Mutating a nanobody against a pentapeptide repeat-containing protein

The target is a pentapeptide repeat-containing protein from unclassified Candidatus Peregrinibacteria: MDVDAFIKFIETNDVLTGKFEFCRNEDLMDLDFVNKRFVDFELRGGDYASGSFINCTFDRVLFKDLTLVGVSFGNCDFIDCKLSNVESDFSLSNCRIGHFTTTQESF

The starting nanobody, numbered sequentially along its chain, was: QVQLQESGGGLVQAGGSLRLSCAASGSDSRIYTADWDRQAPGKQRELVATIDDPGNTEYADSVKGRFTISRDNAKNTVYLQMNSLKPEDTAVYYCNALMISSSGRARTYWGQGTQVTVSS

A model of the two together, with the target as the first chain:
């Protein structure tokens, strides 16, 4: 899926589900996601650096083969989420984190 | 700077036991979630066991009933107790963790690996 179609999908829906795949270095930087509910959502690939998620819920979300460096999560809930092969350096403010699994694989 | 240090590997006879340790040092960050992976020569890296913040665990089918992941939050350390070891358990074992600082900064760290060799 191309980036513009993905952004339009996010912007036009409040409850989001599906599988989306990008190359790991795909430029998805500086994106701001507000008041979104991700449910049974798979996000594979992309570089989300310097972006933000505000008032979002992540319910059974998989983050795979992507970069979350310099990302901020504010007022977010994470429920049964997984990180797989994710470069992470993000901030959390007023977030609730439930069951949350990480795994790392090197190539 | 935060570092994850694995220890406890070595050479052991089949049927034996080892306990691996993964200690986080050098920061006010704590281990939030952790896992153990392993990689045998010529094979892909595979997940062995995971543990989350409340202490829920998951295991690869190949190690269920033989391996136990646990944590000691006071020591900022995760353990893998490996019992009934088999030659096919021979691999480099890696500790991986999501660490959270007192300021709410979350970051992934990877250990350097510890060798486990099980002789028949």
């Amino acid at each position: 899926m191309d980036v513009d179609a993905f952004i339009k999908f996010i912007e036009t829906n409040d409850v989001l589900t599906g599988k989306f795949e990008f190359c790991r270095n795909e430029d998805l930087m500086d994106l701001d996601f507000v008041n979104k509910r991700f449910v049974d959502f798979e996000l594979r690939g992309g570089d989300y650096a310097s972006g933000s998620f505000i008032n979002c819920t992540f319910d059974r979300v998989l983050f795979k083969d992507l970069t979350l460096v310099g990302v901020s999560f504010g007022n977010c809930d994470f429920i049964d989420c997984k990180l797989s092969n994710v470069e992470s350096d993000f901030s959390l403010s007023n977030c609730r984190i439930g069951h949350f699994t990480t795994t790392q694989e090197s190539f | 700077q935060v570092q994850l240090q694995e220890s406890g590997g070595g050479l052991v006879q089949a049927g034996g036991s080892l306990r691996l340790s993964c200690a986080a040092s050098g920061s006010d960050s704590r281990i939030y979630t952790a896992d153990w992976d392993r990689q045998a020569p010529g094979k892909q890296r595979e997940l062995v066991a995971t543990i989350d913040d409340p202490g829920n665990t998951e295991y690869a089918d190949s190690v269920k009933g033989r391996f136990t992941i646990s944590r000691d939050n006071a020591k900022n350390t995760v353990y893998l107790q490996m019992n009934s070891l088999k030659p096919e358990d021979t691999a480099v074992y890696y500790c991986n963790a999501l660490m959270i600082s007192s300021s709410g900064r979350a970051r992934t760290y990877w250990g350097q690996g510890t060798q486990v060799t099980v002789s028949s």

All structures and outcomes here were computed rather than measured, with each effect judged by comparing predicted interfaces.

Round 1 mutated D to K at position 52 in CDR2, and G to Q at position 104 and A to N at position 106 in CDR3. Predicted affinity fell. Neither design had a reliable placement on the target, so no contact explained the drop. The starting nanobody remained the reference, the design to beat.

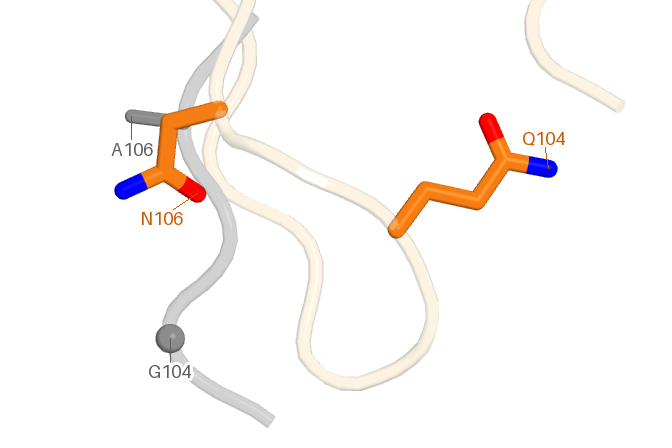
The mutations at positions 104 and 106, with the old binder laid onto the new pose; close-ups show old side chains gray, new ones orange and target residues blue, though none is near enough here. Each close-up shows one of several predicted models, with close polar atoms joined by dashes; the text follows the consensus of the predictions, so the two can differ.

Round 2 changed Y to K at position 32 in CDR1, and the modelled interaction got stronger. A definite pose emerged, with K32 resting against I97 in a target loop. Lysine's flexible hydrocarbon stem may fit beside isoleucine more easily than a rigid ring. This variant became the reference.

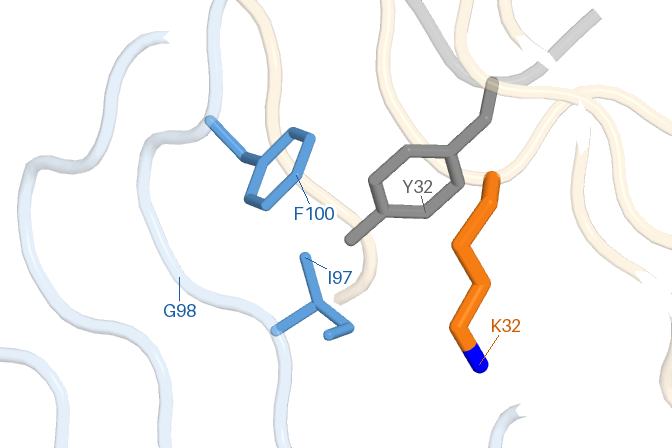
Y to K at position 32, near target I97, G98 and F100.

Round 3 tried G to Y at position 104 and R to Q at position 107, both in CDR3, and scored below the reference. G104 had made a backbone hydrogen bond with target L92, and R107 had lain against target D89. The variant's placement was uncertain. Added bulk beside the strand or lost positive charge near the aspartate could have been responsible.

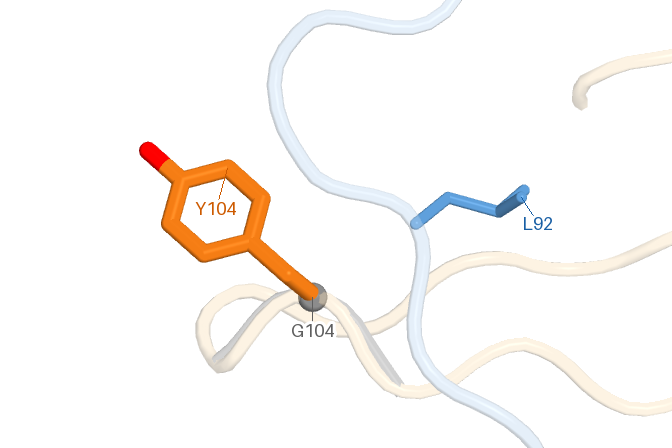
G to Y at position 104, beside target L92.

Round 4 paired T to I at position 33 in CDR1 with R to H at position 105 in CDR3. The modelled interaction weakened. T33 had touched target F100 and hydrogen-bonded to its backbone, while R105 had formed a salt bridge with target D89. Isoleucine lacks a hydroxyl and histidine is mostly neutral, so both polar contacts were at risk, but no dependable pose remained to check.

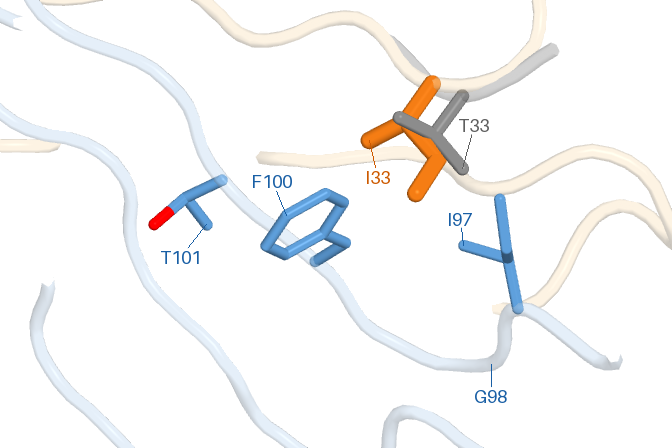
T to I at position 33, with target I97, G98, F100 and T101.

Round 5 combined T to S at position 33 and D to E at position 35 in CDR1 with N to I at position 96 in CDR3. Predicted affinity fell sharply, and the pose became unreliable. Serine gave up the threonine methyl group near target F100, glutamate lengthened a side chain that had bonded to the backbone of target T102, and N96 had only grazed that residue. Their separate effects were unknown.

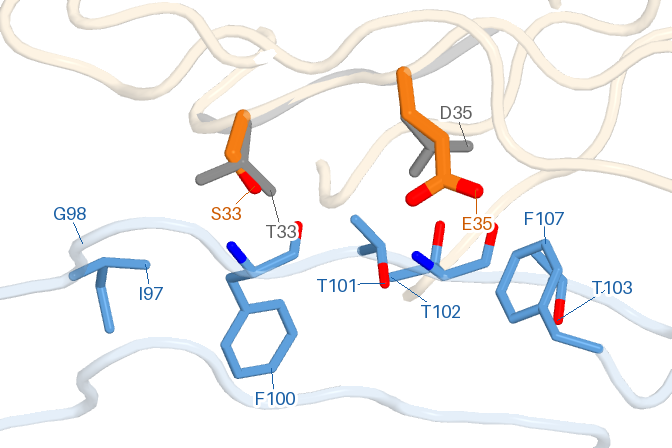
The mutations at positions 33 and 35, with the variant laid onto the earlier pose near target F100 to T103.

Round 6 made K to L at position 32 in CDR1, E to T at position 58 in CDR2 and A to M at position 106 in CDR3. It scored below the reference, with no settled pose. The variant removed an acid that had touched target H99 and sat unfavorably near target D80, but it also replaced the lysine beside target I97. A106 had nestled against target F90 and L92, backbone-bonded to F90, where methionine may have been too large.

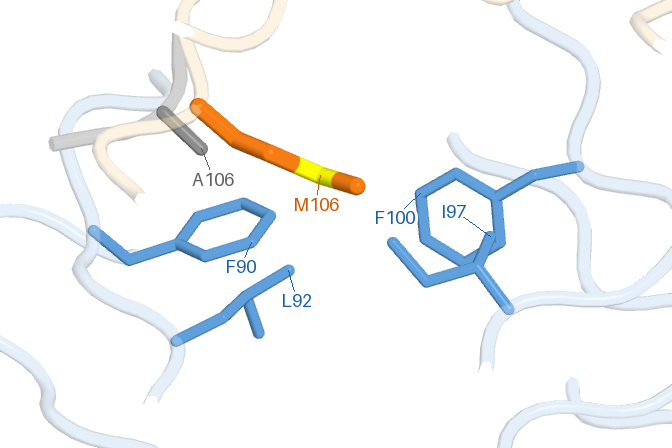
A to M at position 106, among target F90, L92, I97 and F100.

Round 7 introduced T to P at position 33 in CDR1 and I to P at position 100 in CDR3. The modelled interaction got much weaker, and the placement was again doubtful. Proline could not supply T33's hydrogen bond to target F100. Binder I100 had only brushed target L92, but proline restricts the backbone and might have distorted CDR3.

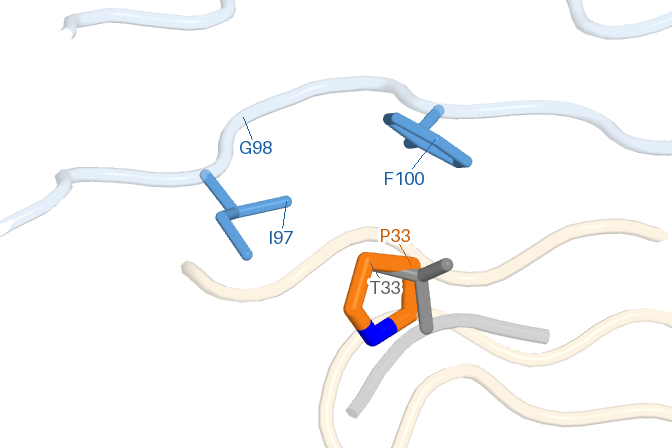
T to P at position 33, near target I97, G98 and F100.

Round 8 changed N to I at position 56 in CDR2, and R to I at position 105 and R to K at position 107 in CDR3. Predicted affinity dropped, and no clear pose remained. N56 had scarcely reached target H99, and lysine preserved the charge near target D89. Losing R105's salt bridge to D89 was therefore a plausible cause, though not an isolated one.

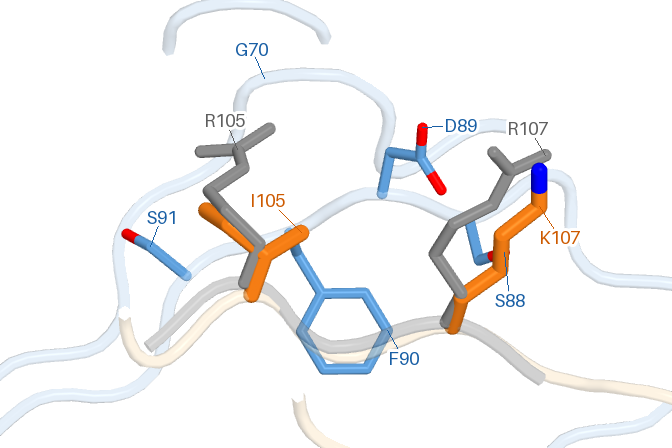
The mutations at positions 105 and 107, beside target S88 to S91.

Round 9 mutated D to S at position 53 and N to V at position 56 in CDR2, with R to K at position 107 in CDR3. Predicted affinity rose sharply. D53 had lacked a steady partner, whereas S53 hydrogen-bonded to the backbone of target G98 and F100 and paired its own backbone with F100. A small, neutral hydroxyl can approach backbone without the cost of burying a charge. K107 added a salt bridge with target D89, while V56 still only skimmed target H99. Binder D52 and P54 also gained contact with target T101 and H99, respectively. The credit could not be divided, and all three mutations entered the reference.

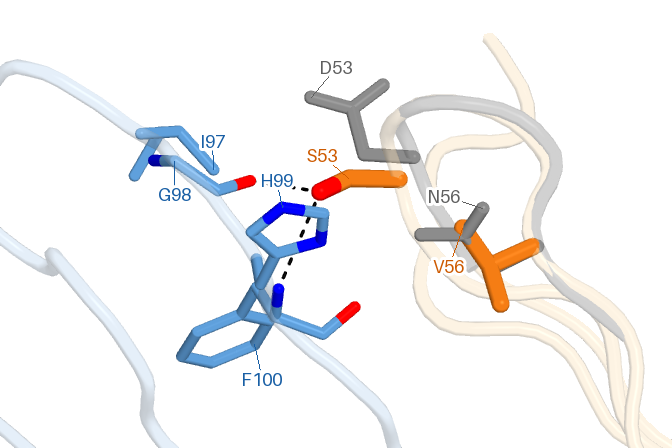
The mutations at positions 53 and 56 near target I97 to F100, with the old binder laid onto the new pose.

Round 10 tested D to S at position 52 in CDR2, and scored far below the reference. D52 had hydrogen-bonded to target H99 and touched target T101, but serine merely grazed target G98. Framework residue L47 also lost contact with target E105, S106 and F107. This suggested that the bond to histidine had helped to seat the whole nanobody.

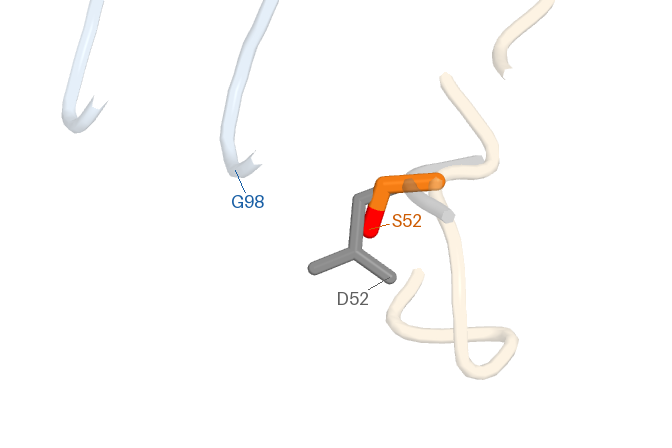
D to S at position 52 near target G98, with the old binder laid onto the new pose.

Round 11 combined D to S at position 52 with P to D at position 54, also in CDR2. The modelled interaction strengthened. S52 again made only light contact, but where P54 had simply touched target H99, D54 hydrogen-bonded to it and lay against target G98 too. Binder S53 and V56 settled against target F100 and H99, respectively. The new aspartate apparently took over the old one's job, so a mutation that was costly alone worked in combination. Both were carried forward.

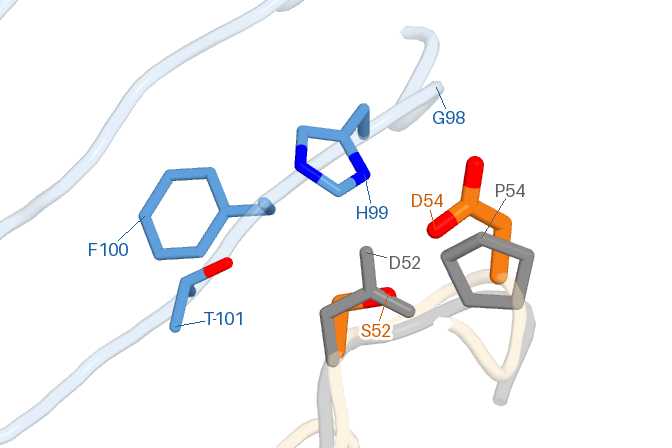
The mutations at positions 52 and 54, with target G98 to T101.

Round 12 made D to P at position 54 in CDR2 and T to A at position 108 in CDR3. Predicted affinity fell steeply. P54 lost the bond to target H99 and only brushed target I97, while A108 still bonded to target S88 through its backbone and touched target T102. The pose shifted, and binder L47 left target T103, E105 and S106. As in round 10, CDR2 had no aspartate for H99, the likelier cause.

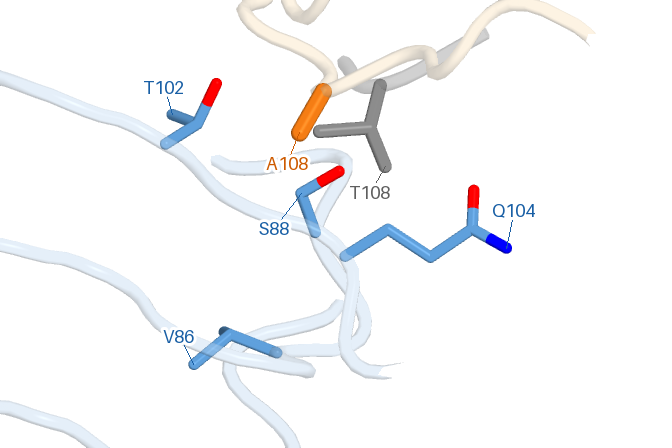
T to A at position 108, with target V86, S88, T102 and Q104.

Round 13 tried D to E at position 54 in CDR2 and G to K at position 104 in CDR3. The modelled interaction was far weaker. K104 retained the backbone bond with target L92, but E54 found no steady partner, and the shifted pose lost the same L47 contacts. Aspartate's shorter reach may have mattered as well as its charge, although the lysine could have contributed.

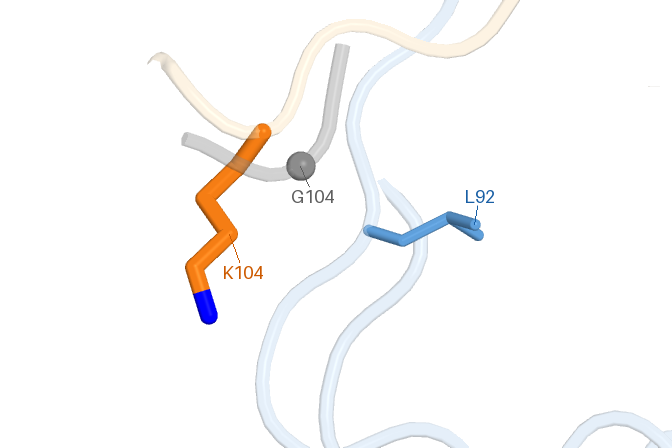
G to K at position 104, beside target L92.

Round 14 changed only D to K at position 54, and predicted affinity again fell sharply. Lysine kept none of the contacts with target G98 and H99, and binder L47 and T50 lost target S106 and F107, respectively. This isolated position 54, where a long, positive side chain seemed a poor partner for the histidine.

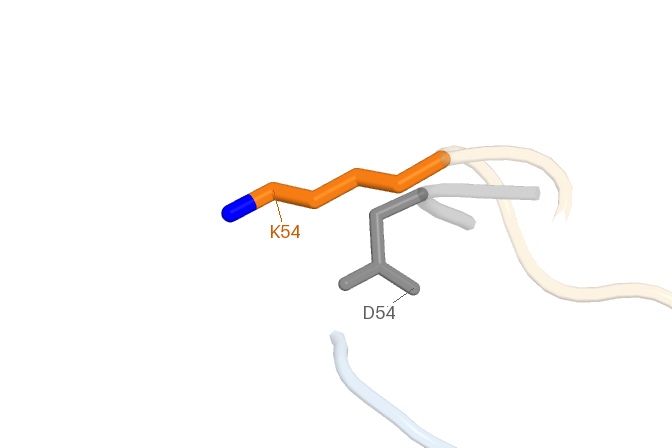
D to K at position 54, with the old binder laid onto the new pose and no target residue close enough to draw.

Round 15 mutated Y to R at position 59 in CDR2 and scored level with the reference, which was retained. Both residues made only glancing contact with target F107, consistent with a tolerant position at the rim of the interface.

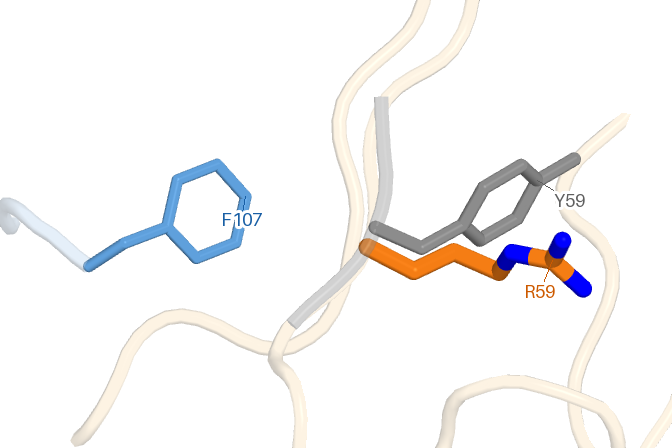
Y to R at position 59, near target F107.

Round 16 tested T to I at position 33 in CDR1 by itself. The modelled interaction weakened greatly. In this reference T33 touched target F100 without its earlier hydrogen bond. Isoleucine reached target T101 and T102 as well, but binder L47 lost target T103, E105 and S106. The extra bulk may have pushed the nanobody out of its best fit, gaining local contact at the expense of a distant patch.

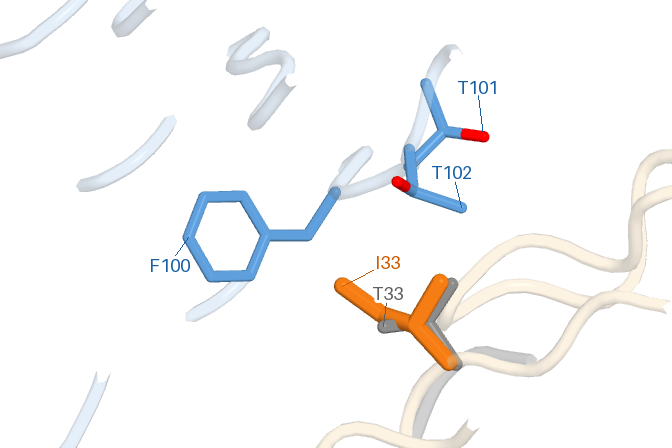
T to I at position 33, with target F100, T101 and T102.

Round 17 paired S to Q at position 52 in CDR2 with R to Y at position 105 in CDR3, and scored far below the reference. Q52 went beyond serine's light contacts, lying against target H99 and bonding to the backbone of target F100. However, Y105 traded the salt bridge with target D89 for contact with target S91, and binder L47 lost target E105, S106 and F107. New hydrogen bonds from binder T33 and D35 did not compensate, and either mutation could have caused the drop.

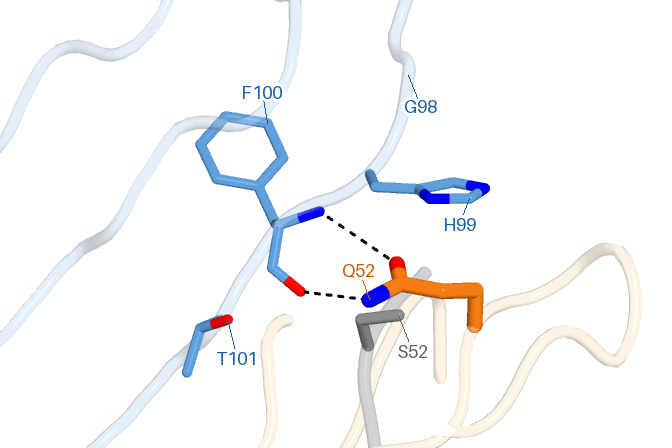
S to Q at position 52, with target G98 to T101.

Round 18 changed T to V at position 50 in CDR2, and predicted affinity was essentially unchanged. Valine kept threonine's contact with target F107 and added target T101 and T103. The two side chains have similar shapes, which may explain why either fitted. The reference stayed as it was.

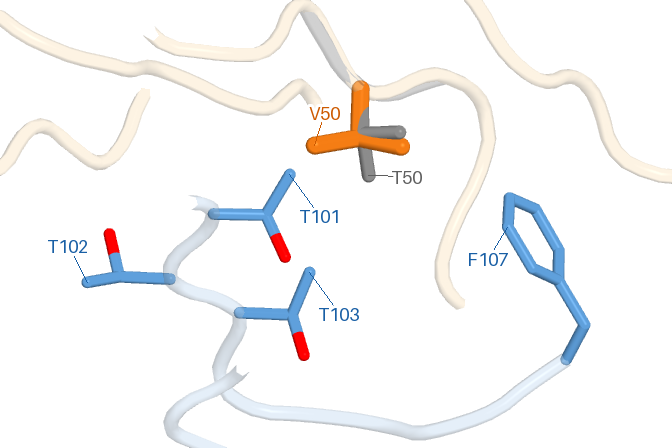
T to V at position 50, with target T101 to T103 and F107.

The best design was the one from round 11, with a confidently predicted interface and a modelled interaction far stronger than at the start. It carried K32, S52, S53, D54, V56 and K107: QVQLQESGGGLVQAGGSLRLSCAASGSDSRIKTADWDRQAPGKQRELVATISSDGVTEYADSVKGRFTISRDNAKNTVYLQMNSLKPEDTAVYYCNALMISSSGRAKTYWGQGTQVTVSS

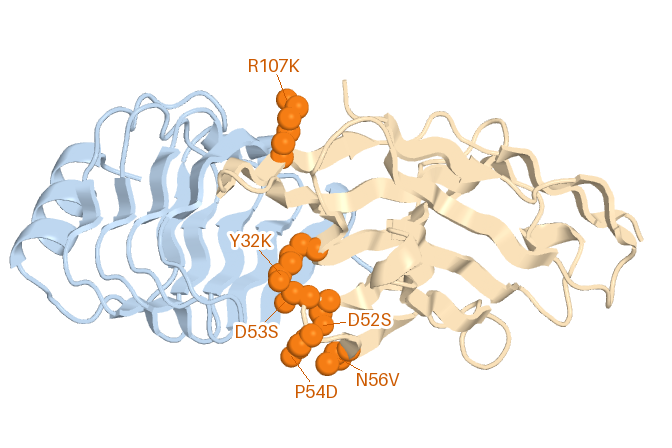
The whole final complex, with the target pale blue, the binder pale orange and side chains that differ from the start as orange spheres.

The predictions favor a binder that holds three parts of this target together. Along the target's S88 to L92 strand, they favor backbone pairing through binder G104, A106 and T108, with positive side chains at 105 and 107 for target D89. Around target I97 to F100, they favor lysine at binder position 32, threonine at 33, a small hydroxyl at 53 and an aspartate that reaches target H99, best placed at 54 alongside serine at 52. At the target's C-terminal end, they favor hydrophobic contact from binder L47, supported by T50 against target F107, while positions 50 and 59 allow some variation.

The predictions argue against leaving target H99 without its aspartate, enlarging binder position 33 to isoleucine and, less certainly, removing the charge at 105. Extra local contacts were no guarantee of higher predicted affinity, and every variant that loosened binder L47 from the target's tail scored far below its reference.